The target is TrbM, a protein from Gammaproteobacteria; the sequence used here may represent a single domain.

Target sequence: MKKTLLSTAFLCITASVSVPAQADNACKVVICLFGKMTGTSGGAGCHSAEKQFFSLNAFKKREHFNPAKTFALRQAFLGECIEADPATVSQVLSQFGRIRG

The site combines a helical stretch, a glycine-rich loop and a loop bearing acidic side chains. The binder is a 115-residue nanobody, numbered sequentially rather than by an antibody scheme.

Starting sequence: QVQLVESGGGLVQAGGSLRLSCAASGFTGSIQATAWYRQAPGKEREWVAAIYTGSGSTKYADSVKGRFTISRDNAKNTVYLQMNSLKPEDTAVYYCYVRTYNNYWGQGTQVTVSA

Folding the sequences together gives this model.
Amino acid sequence: MKKTLLSTAFLCITASVSVPAQADNACKVVICLFGKMTGTSGGAGCHSAEKQFFSLNAFKKREHFNPAKTFALRQAFLGECIEADPATVSQVLSQFGRIRG
Amino acid sequence: QVQLVESGGGLVQAGGSLRLSCAASGFTGSIQATAWYRQAPGKEREWVAAIYTGSGSTKYADSVKGRFTISRDNAKNTVYLQMNSLKPEDTAVYYCYVRTYNNYWGQGTQVTVSA
Repeated sequence: MKKTLLSTAFLCITASVSVPAQADNACKVVICLFGKMTGTSGGAGCHSAEKQFFSLNAFKKREHFNPAKTFALRQAFLGECIEADPATVSQVLSQFGRIRG
Repeated sequence: QVQLVESGGGLVQAGGSLRLSCAASGFTGSIQATAWYRQAPGKEREWVAAIYTGSGSTKYADSVKGRFTISRDNAKNTVYLQMNSLKPEDTAVYYCYVRTYNNYWGQGTQVTVSA
């Protein structure tokens, strides 16, 4: 009991075999936005995934929208999806990475 | 019904080779990528390699580059992981993973590399 508290008390994330939630969301976004670009369906849950992506916005001093920093935030977010082809991520970011959500 | 069936695991001496297979069936939507993950005892699951469905390009974890090769046979809907120059550190349960909008995992195949 005492010597196992160290390892078990921190399993709120669990020794899960699943993909972390942030990485999973990033993969959904790539699929959904690439589908939007190519005219293919990304799936039923794409509205929510797209909303999460476009909620990533950065601002300059005095709350002016910062397209370059917004691109960097979205790039970092999508980069968590190992299963997304870097070429596909680049195309998605080229089209959607700098526009205010 | 989506099914992923892994095979090809086993016991091998260090320096040896194994080929893992992942046969996929029942997918109706687009597959973005197929990947291999592994989990050693007492460690977190780690990504090993991926093959992207559209481009066919591949990506590897640094720990396996030059030793492992992922490939796909589209006619059989099967992805392979060729593992050469195996080390004891490669001992793990290897999981096939298919990325669509949803996540699909195989049940895993044990690979044990003896010194």

At the outset, the binder's CDR1 and CDR2 loops meet the target's acidic loop around Glu83 and Asp85. CDR3 reaches the target helix from Asp24 to Cys32, along with Glu83 and Gly45. Every structure here is computed, and every verdict on binding is a prediction from the modelled interface rather than a measurement. Each trial alters the best design so far, called the template, and is compared with it.

## Trial 1: Positions 35 and 101

The changes are Ala35→Asn and Tyr101→Arg. Ala35 grazes target Glu83, while Tyr101 lies against target Lys28, Cys32 and Gly45 and hydrogen-bonds to the Gly45 backbone. The predicted consequence is greatly weakened binding. No reliable pose emerges, but arginine plausibly fits poorly where a ring lay beside a positively charged lysine.

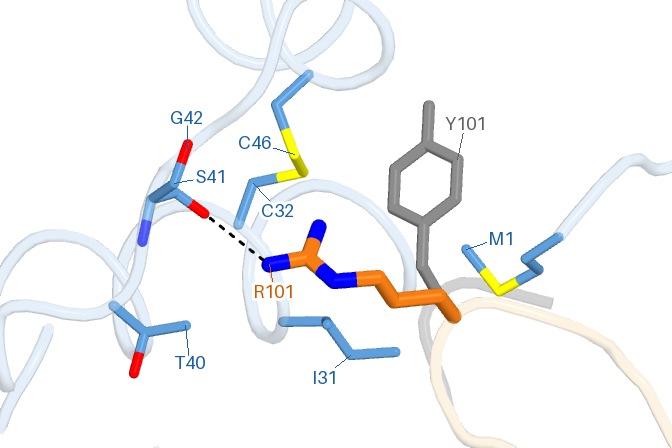
Tyr101→Arg near target Ile31, Cys32 and Cys46, with the old side chain gray, the new one orange and target residues blue. Each close-up shows one of several predicted models, with close polar atoms joined by dashes; the text follows the consensus of the predictions, so the two can differ.

## Trial 2: Two CDR1 alanines

Ala33→Val and Ala35→Gly alter residues that touch target Glu83, the second only lightly. With both applied, predicted binding is sharply reduced. The variant cannot be placed with confidence. A branched valine may crowd its neighbours, or glycine may loosen the backbone.

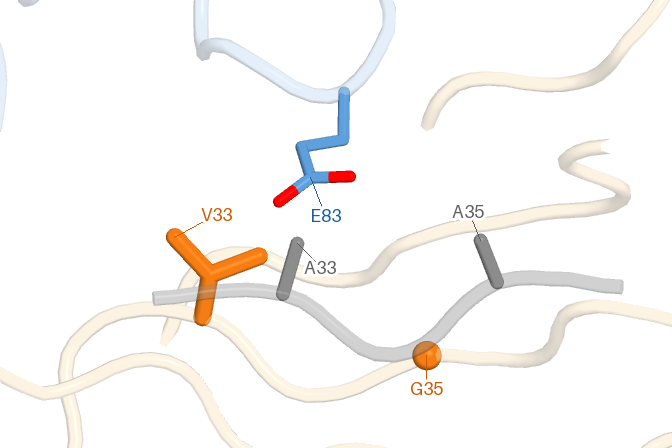
Ala33→Val and Ala35→Gly beside target Glu83.

## Trial 3: Positions 101 and 103

Tyr101→Trp enlarges the ring against target Lys28 and Cys32, and Asn103→Lys replaces a hydrogen-bond partner of target Asp24. This variant is predicted to bind less tightly than the template. Its pose is uncertain. Since lysine should suit a nearby aspartate, the bulky tryptophan is the likelier cause, though neither change is tested alone.

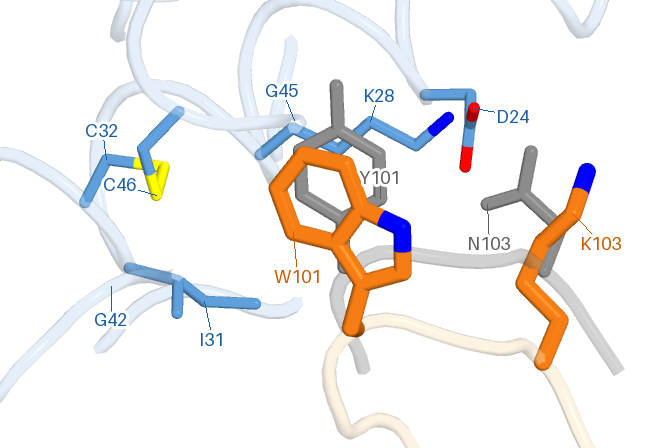
Tyr101→Trp and Asn103→Lys with target Asp24, Lys28, Cys32 and Gly45.

## Trial 4: Positions 52 and 103

Tyr52→Leu accompanies Asn103→Tyr. Tyr52 covers target Glu83 through Pro86 and hydrogen-bonds to the backbone of target Ile82; Asn103 bonds to target Asp24. The computed verdict is strongly detrimental. With no dependable pose, we can only suspect that the acidic loop prefers a flat ring, or that tyrosine is awkward at 103.

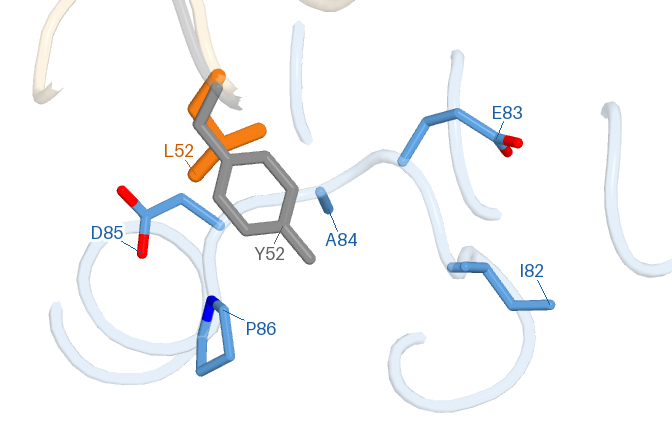
Tyr52→Leu, laid onto the template's pose, with target Ile82 through Pro86.

## Trial 5: Neighbours in CDR3

Thr100→Tyr replaces a residue that brushes target Ile31, and Tyr101→Asp removes the ring lying on target Lys28, Cys32 and Gly45. Bearing these changes, the binder is expected to bind far less strongly. No clear pose results. A short, charged aspartate probably cannot replace the ring's packing, and added bulk at 100 may also matter.

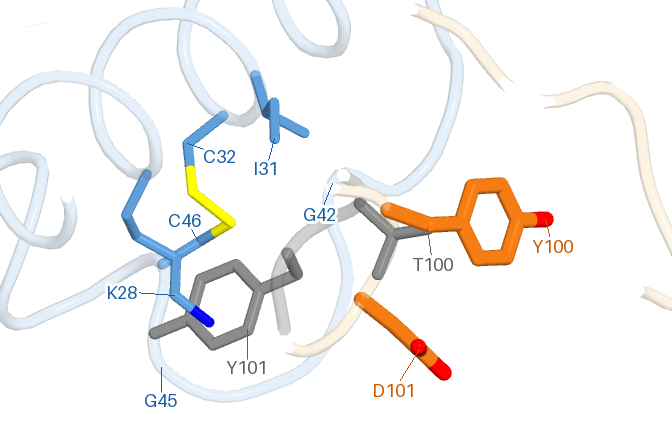
Thr100→Tyr and Tyr101→Asp with target Lys28, Ile31, Cys32 and Gly45.

## Trial 6: Rings in CDR1

The template is still the starting design, and the changes are Gln32→Phe and Ala33→Tyr. Gln32 touches target Ile31, Glu83 and Ala84, and Ala33 touches the same glutamate. Once both are introduced, the nanobody becomes a tighter binder in the model, and this variant becomes the template.

Phe32 rests on target Ile31 and Tyr33 on target Glu83. The pose shifts, and Glu83 trades its hydrogen bond with binder Tyr37 for one with Tyr97 and a salt bridge with Arg99. Binder Trp47 leaves target Ile82. Hydrophobic cover for the isoleucine and better pairing of the glutamate probably outweigh the losses.

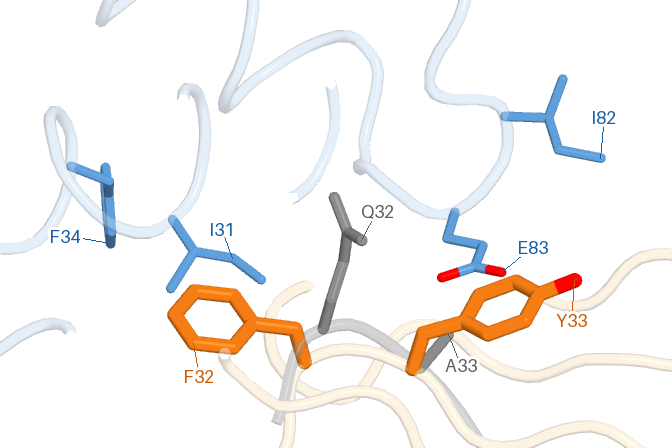
Gln32→Phe and Ala33→Tyr near target Ile31 and Glu83, with the old binder laid onto the new pose.

## Trial 7: Positions 33 and 99

Tyr33→Leu removes a ring from target Glu83, and Arg99→Gln removes the charge bridging target Asp24 and Glu83. The predicted consequence is much weaker binding. The binder adopts a different pose, with Leu33 on target Ile31 and Gln99 on target Phe34. This suggests that one or both original residues hold it in register with the acids.

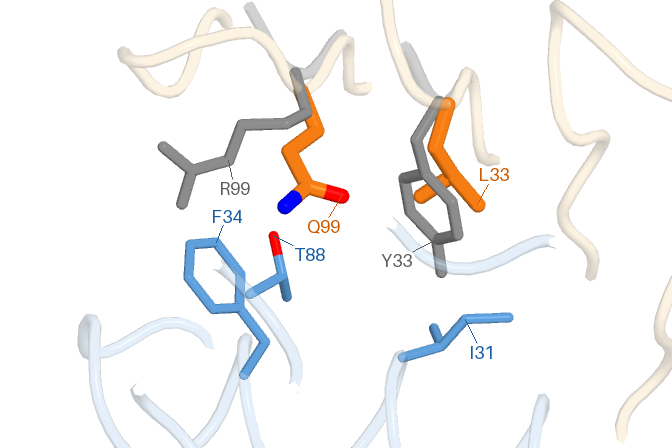
Tyr33→Leu and Arg99→Gln near target Ile31, Phe34 and Thr88, with the old binder laid onto the new pose.

## Trial 8: Two glycines

Gly29→Tyr and Gly54→Ser add side chains where the binder has no lasting target contact. With these applied, predicted binding is enhanced, and both pass into the template.

Tyr29 lies on target Ser41 and Gly43, and Ser54 meets target Phe34. As the pose shifts, binder Ser57 gains a hydrogen bond to target Asp85, and Arg99 gains one to the backbone of target Asp24. The benefit likely comes from a wider interface, since glycine-rich loops expose backbone that a ring can lie against.

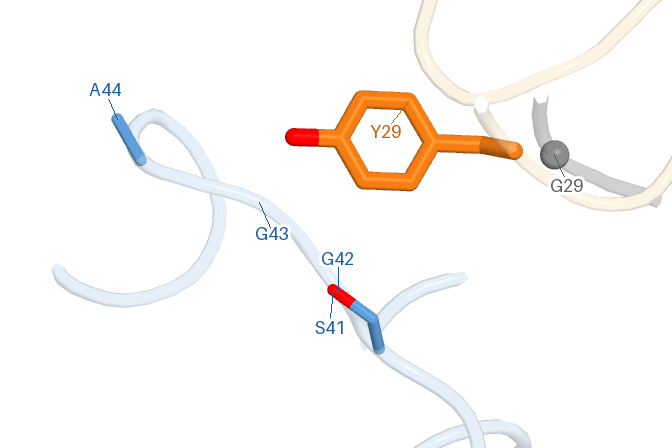
Gly29→Tyr beside target Ser41 through Ala44.

## Trial 9: Positions 97 and 99

Tyr97→Trp removes the hydroxyl bonded to target Glu83, and Arg99→Leu removes salt bridges to target Asp24 and Glu83. The variant is expected to bind far less tightly than the template. It has no trustworthy pose, but covering carboxylates without supplying polar partners is generally costly and may explain the result.

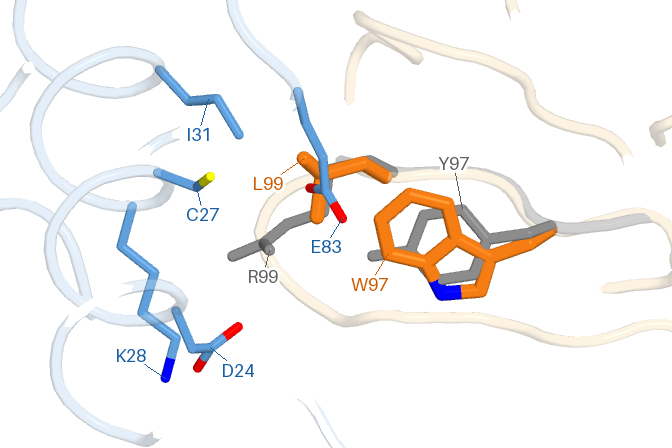
Tyr97→Trp and Arg99→Leu, laid onto the template's pose, with target Asp24, Ile31 and Glu83.

## Trial 10: Two hydroxyl groups

Tyr52→Phe and Tyr101→Phe alter rings that hydrogen-bond to the target backbone at Ile82 and Gly45, respectively. The computed verdict is that the pair is inconsequential, and the template stays. Both bonds vanish, yet Phe52 still covers target Glu83 through Asp85, and Phe101 still meets target Lys28, Cys32, Gly45 and Cys46. The rings apparently matter more than their hydroxyls.

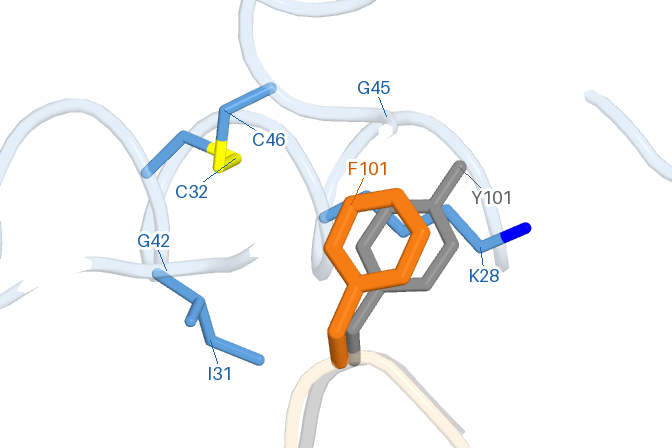
Tyr101→Phe near target Lys28, Cys32 and Gly45, with the old binder laid onto the new pose.

## Trial 11: Positions 52, 99 and 103

Tyr52→Val, Arg99→Ile and Asn103→His replace the ring on the acidic loop, the bridge between target Asp24 and Glu83, and a now faint contact with Asp24. Bearing all three, the binder is predicted to bind much less strongly. No convincing pose remains, and the lost ring and lost charge are both plausible causes.

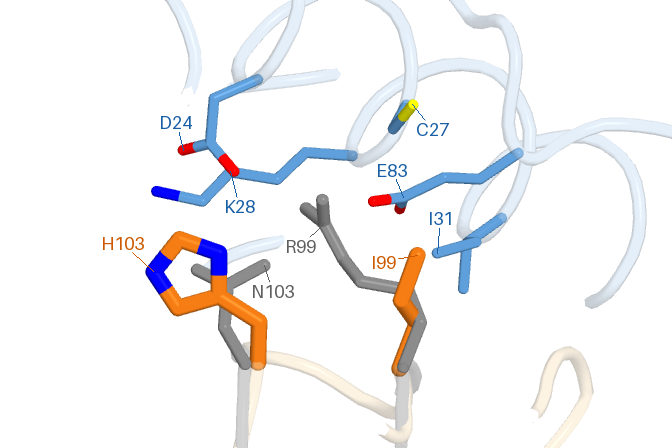
Arg99→Ile and Asn103→His, laid onto the template's pose, with target Asp24, Lys28 and Glu83.

## Trial 12: Revisiting CDR1

Tyr29→Gly, Phe32→Gln and Tyr33→Ala restore the starting CDR1. In the template, Tyr29 touches target Ser41 and Gly43, Phe32 touches target Val30, Ile31, Ala84 and Thr88, and Tyr33 touches target Glu83. Once the changes are introduced, the nanobody becomes a far weaker binder in the model.

The pose shifts, and binder Tyr37 and Trp47 regain their early contacts. Meanwhile Ser54 leaves target Phe34, and Ser57 and Tyr97 lose their hydrogen bonds. Ser54 alone therefore seems unable to sustain the gains without the CDR1 rings.

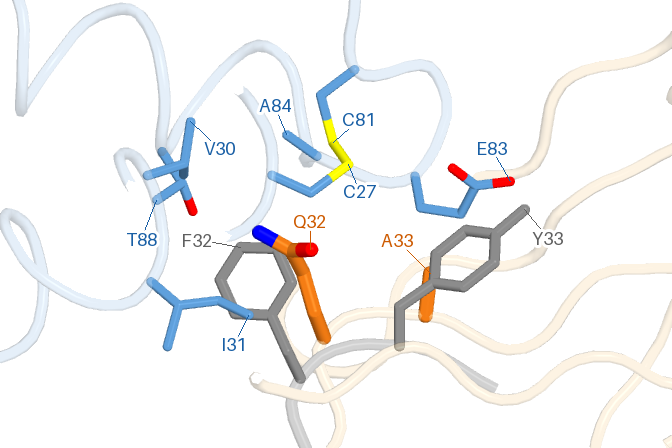
Phe32→Gln and Tyr33→Ala with target Val30, Ile31, Glu83, Ala84 and Thr88.

## Trial 13: Around target Glu83

Tyr33→Asp and Tyr97→Phe alter two rings that press against target Glu83, with Tyr97 also donating a hydrogen bond. The predicted consequence is severely weakened binding. The pose is unresolved. Aspartate would probably repel the glutamate just as phenylalanine deprives it of a donor.

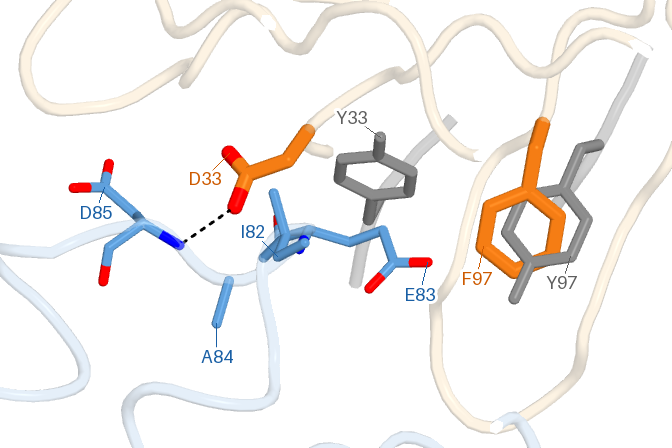
Tyr33→Asp and Tyr97→Phe beside target Ile82 through Asp85.

## Trial 14: Positions 29 and 99

Tyr29→Ser takes the ring off target Ser41 and Gly43, and Arg99→Gln neutralizes the partner of target Asp24 and Glu83. With both applied, predicted binding is greatly reduced, and no firm pose is found. Every replacement of Arg99 so far fares badly, which points to its charge, although each comes with other changes.

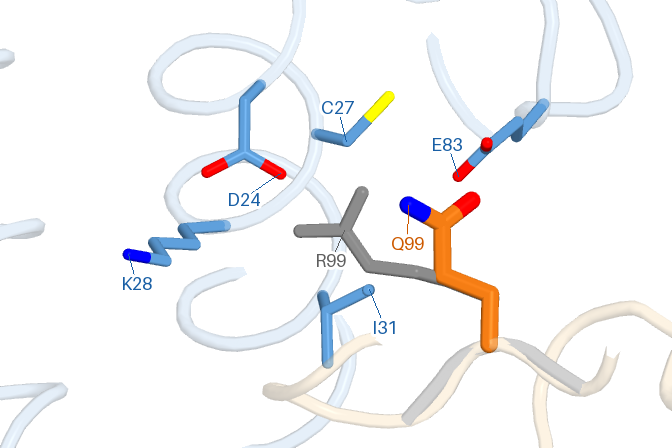
Arg99→Gln, laid onto the template's pose, with target Asp24, Ile31 and Glu83.

## Trial 15: Positions 52 and 101

Tyr52→His and Tyr101→Phe change the rings on the acidic loop and beside target Cys32. This variant is expected to bind less tightly than the template.

Phe101 keeps its packing. His52 hydrogen-bonds to the target backbone at Glu83 and Asp85 but no longer lies against Glu83, while binder Ser57 and Arg99 each lose a hydrogen bond. Only position 52 differs from trial 10, so the smaller, more polar histidine is the likely cause.

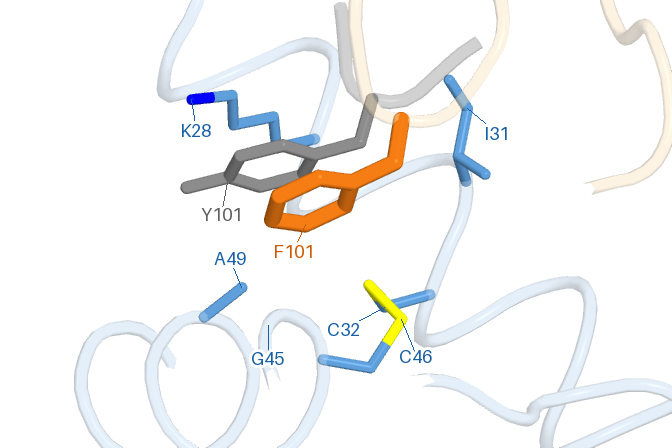
Tyr101→Phe near target Lys28, Cys32 and Cys46, with the old binder laid onto the new pose.

## Trial 16: Positions 52, 101 and 102

Tyr52→Phe and Tyr101→Phe again remove the hydroxyls bonded to target Ile82 and Gly45, now joined by Asn102→Asp at a position without stable target contact. The computed verdict is essentially no difference, so the template stays. Both rings pack as before, and Asp102 remains out of steady contact, which probably explains why its charge is tolerated.

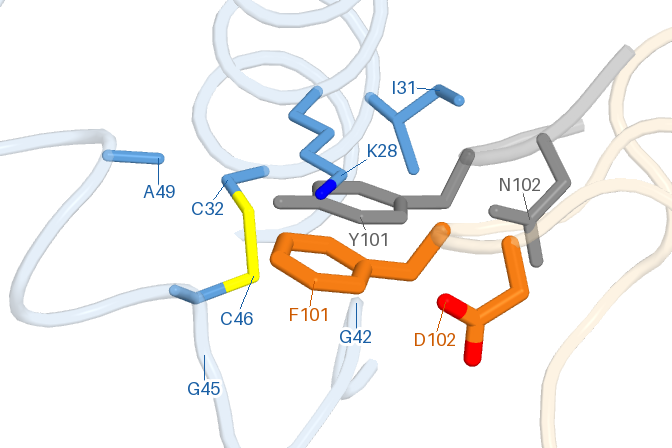
Tyr101→Phe and Asn102→Asp with target Lys28, Cys32 and Gly45.

## Trial 17: Positions 30, 52 and 103

The changes are Ser30→Gln, Tyr52→Ala and Asn103→Gly. Ser30 has no regular target partner, Tyr52 covers the acidic loop, and Asn103 skims target Asp24. Bearing these changes, the binder is predicted to bind far less strongly.

Ala52 reaches only target Asp85, and Gln30 and Gly103 hold no contacts. The pose shifts, costing binder Tyr29, Phe32 and Ser54 some packing. The ring at 52 may thus help position the whole interface.

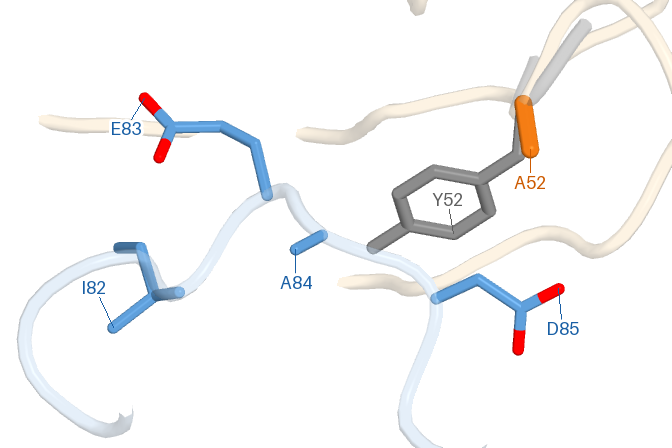
Tyr52→Ala beside target Ile82 through Asp85.

## Trial 18: Positions 52, 57 and 103

Tyr52→Phe comes with Ser57→Arg and Asn103→Arg. Tyr52 lies on the acidic loop, Ser57 hydrogen-bonds to target Asp85, and Asn103 just reaches target Asp24. Once these are introduced, the nanobody becomes a tighter binder in the model, and all three enter the template.

Phe52 retains the packing, while Arg57 forms a salt bridge with target Asp85 and Arg103 forms one with target Asp24. Earlier variants carrying Phe52 are neutral, so the arginines probably supply the gain, though their shares cannot be separated.

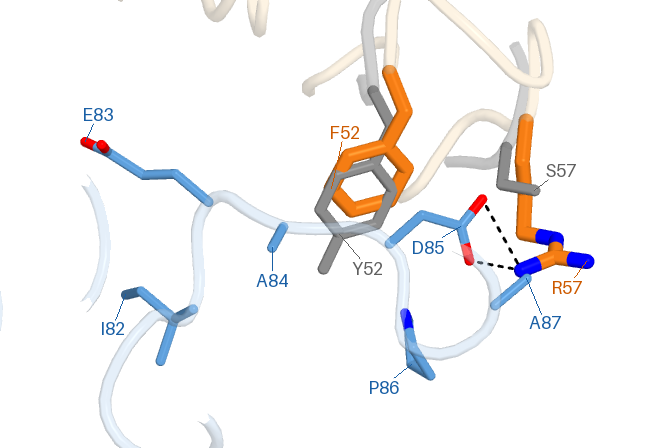
Tyr52→Phe and Ser57→Arg with target Ile82 through Ala87.

## What the predictions favor

The best design is that of trial 18, predicted to bind far better than the start. It carries Gly29→Tyr, Gln32→Phe, Ala33→Tyr, Tyr52→Phe, Gly54→Ser, Ser57→Arg and Asn103→Arg.

Final sequence: QVQLVESGGGLVQAGGSLRLSCAASGFTYSIFYTAWYRQAPGKEREWVAAIFTSSGRTKYADSVKGRFTISRDNAKNTVYLQMNSLKPEDTAVYYCYVRTYNRYWGQGTQVTVSA

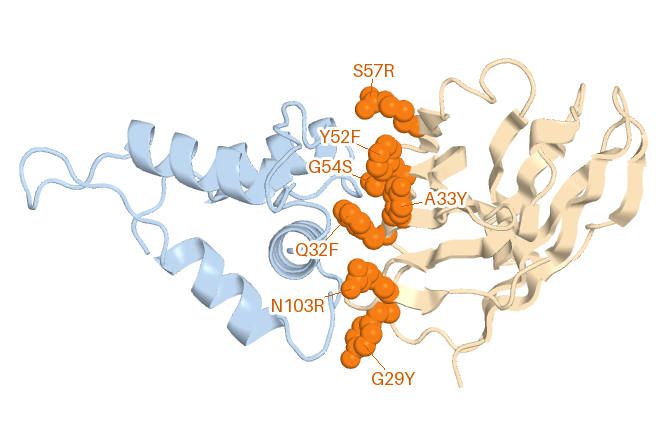
The final complex, with the target pale blue, the binder pale orange and side chains that differ from the start as orange spheres.

The predictions favor a binder that pairs the target's acids with positive charges and hydrogen-bond donors. Binder Arg99 bridges target Asp24 and Glu83, supported by Arg103 at the former and Tyr97 at the latter. Binder Arg57 and Ser55 serve target Asp85.

Around these pairs, they favor aromatic packing: Tyr29 on the glycine-rich loop, Phe32 on the hydrophobic patch at target Val30 and Ile31, and Tyr33 against target Glu83. Either tyrosine or phenylalanine suits binder position 52 on the acidic loop and position 101 beside target Cys32.

The changes to avoid are neutralizing 99, stripping the CDR1 rings, placing an acid beside target Glu83, shrinking 52, and putting a charged residue or perhaps tryptophan at 101. Because the changes come in groups, these preferences are firmer as a pattern than for any single position.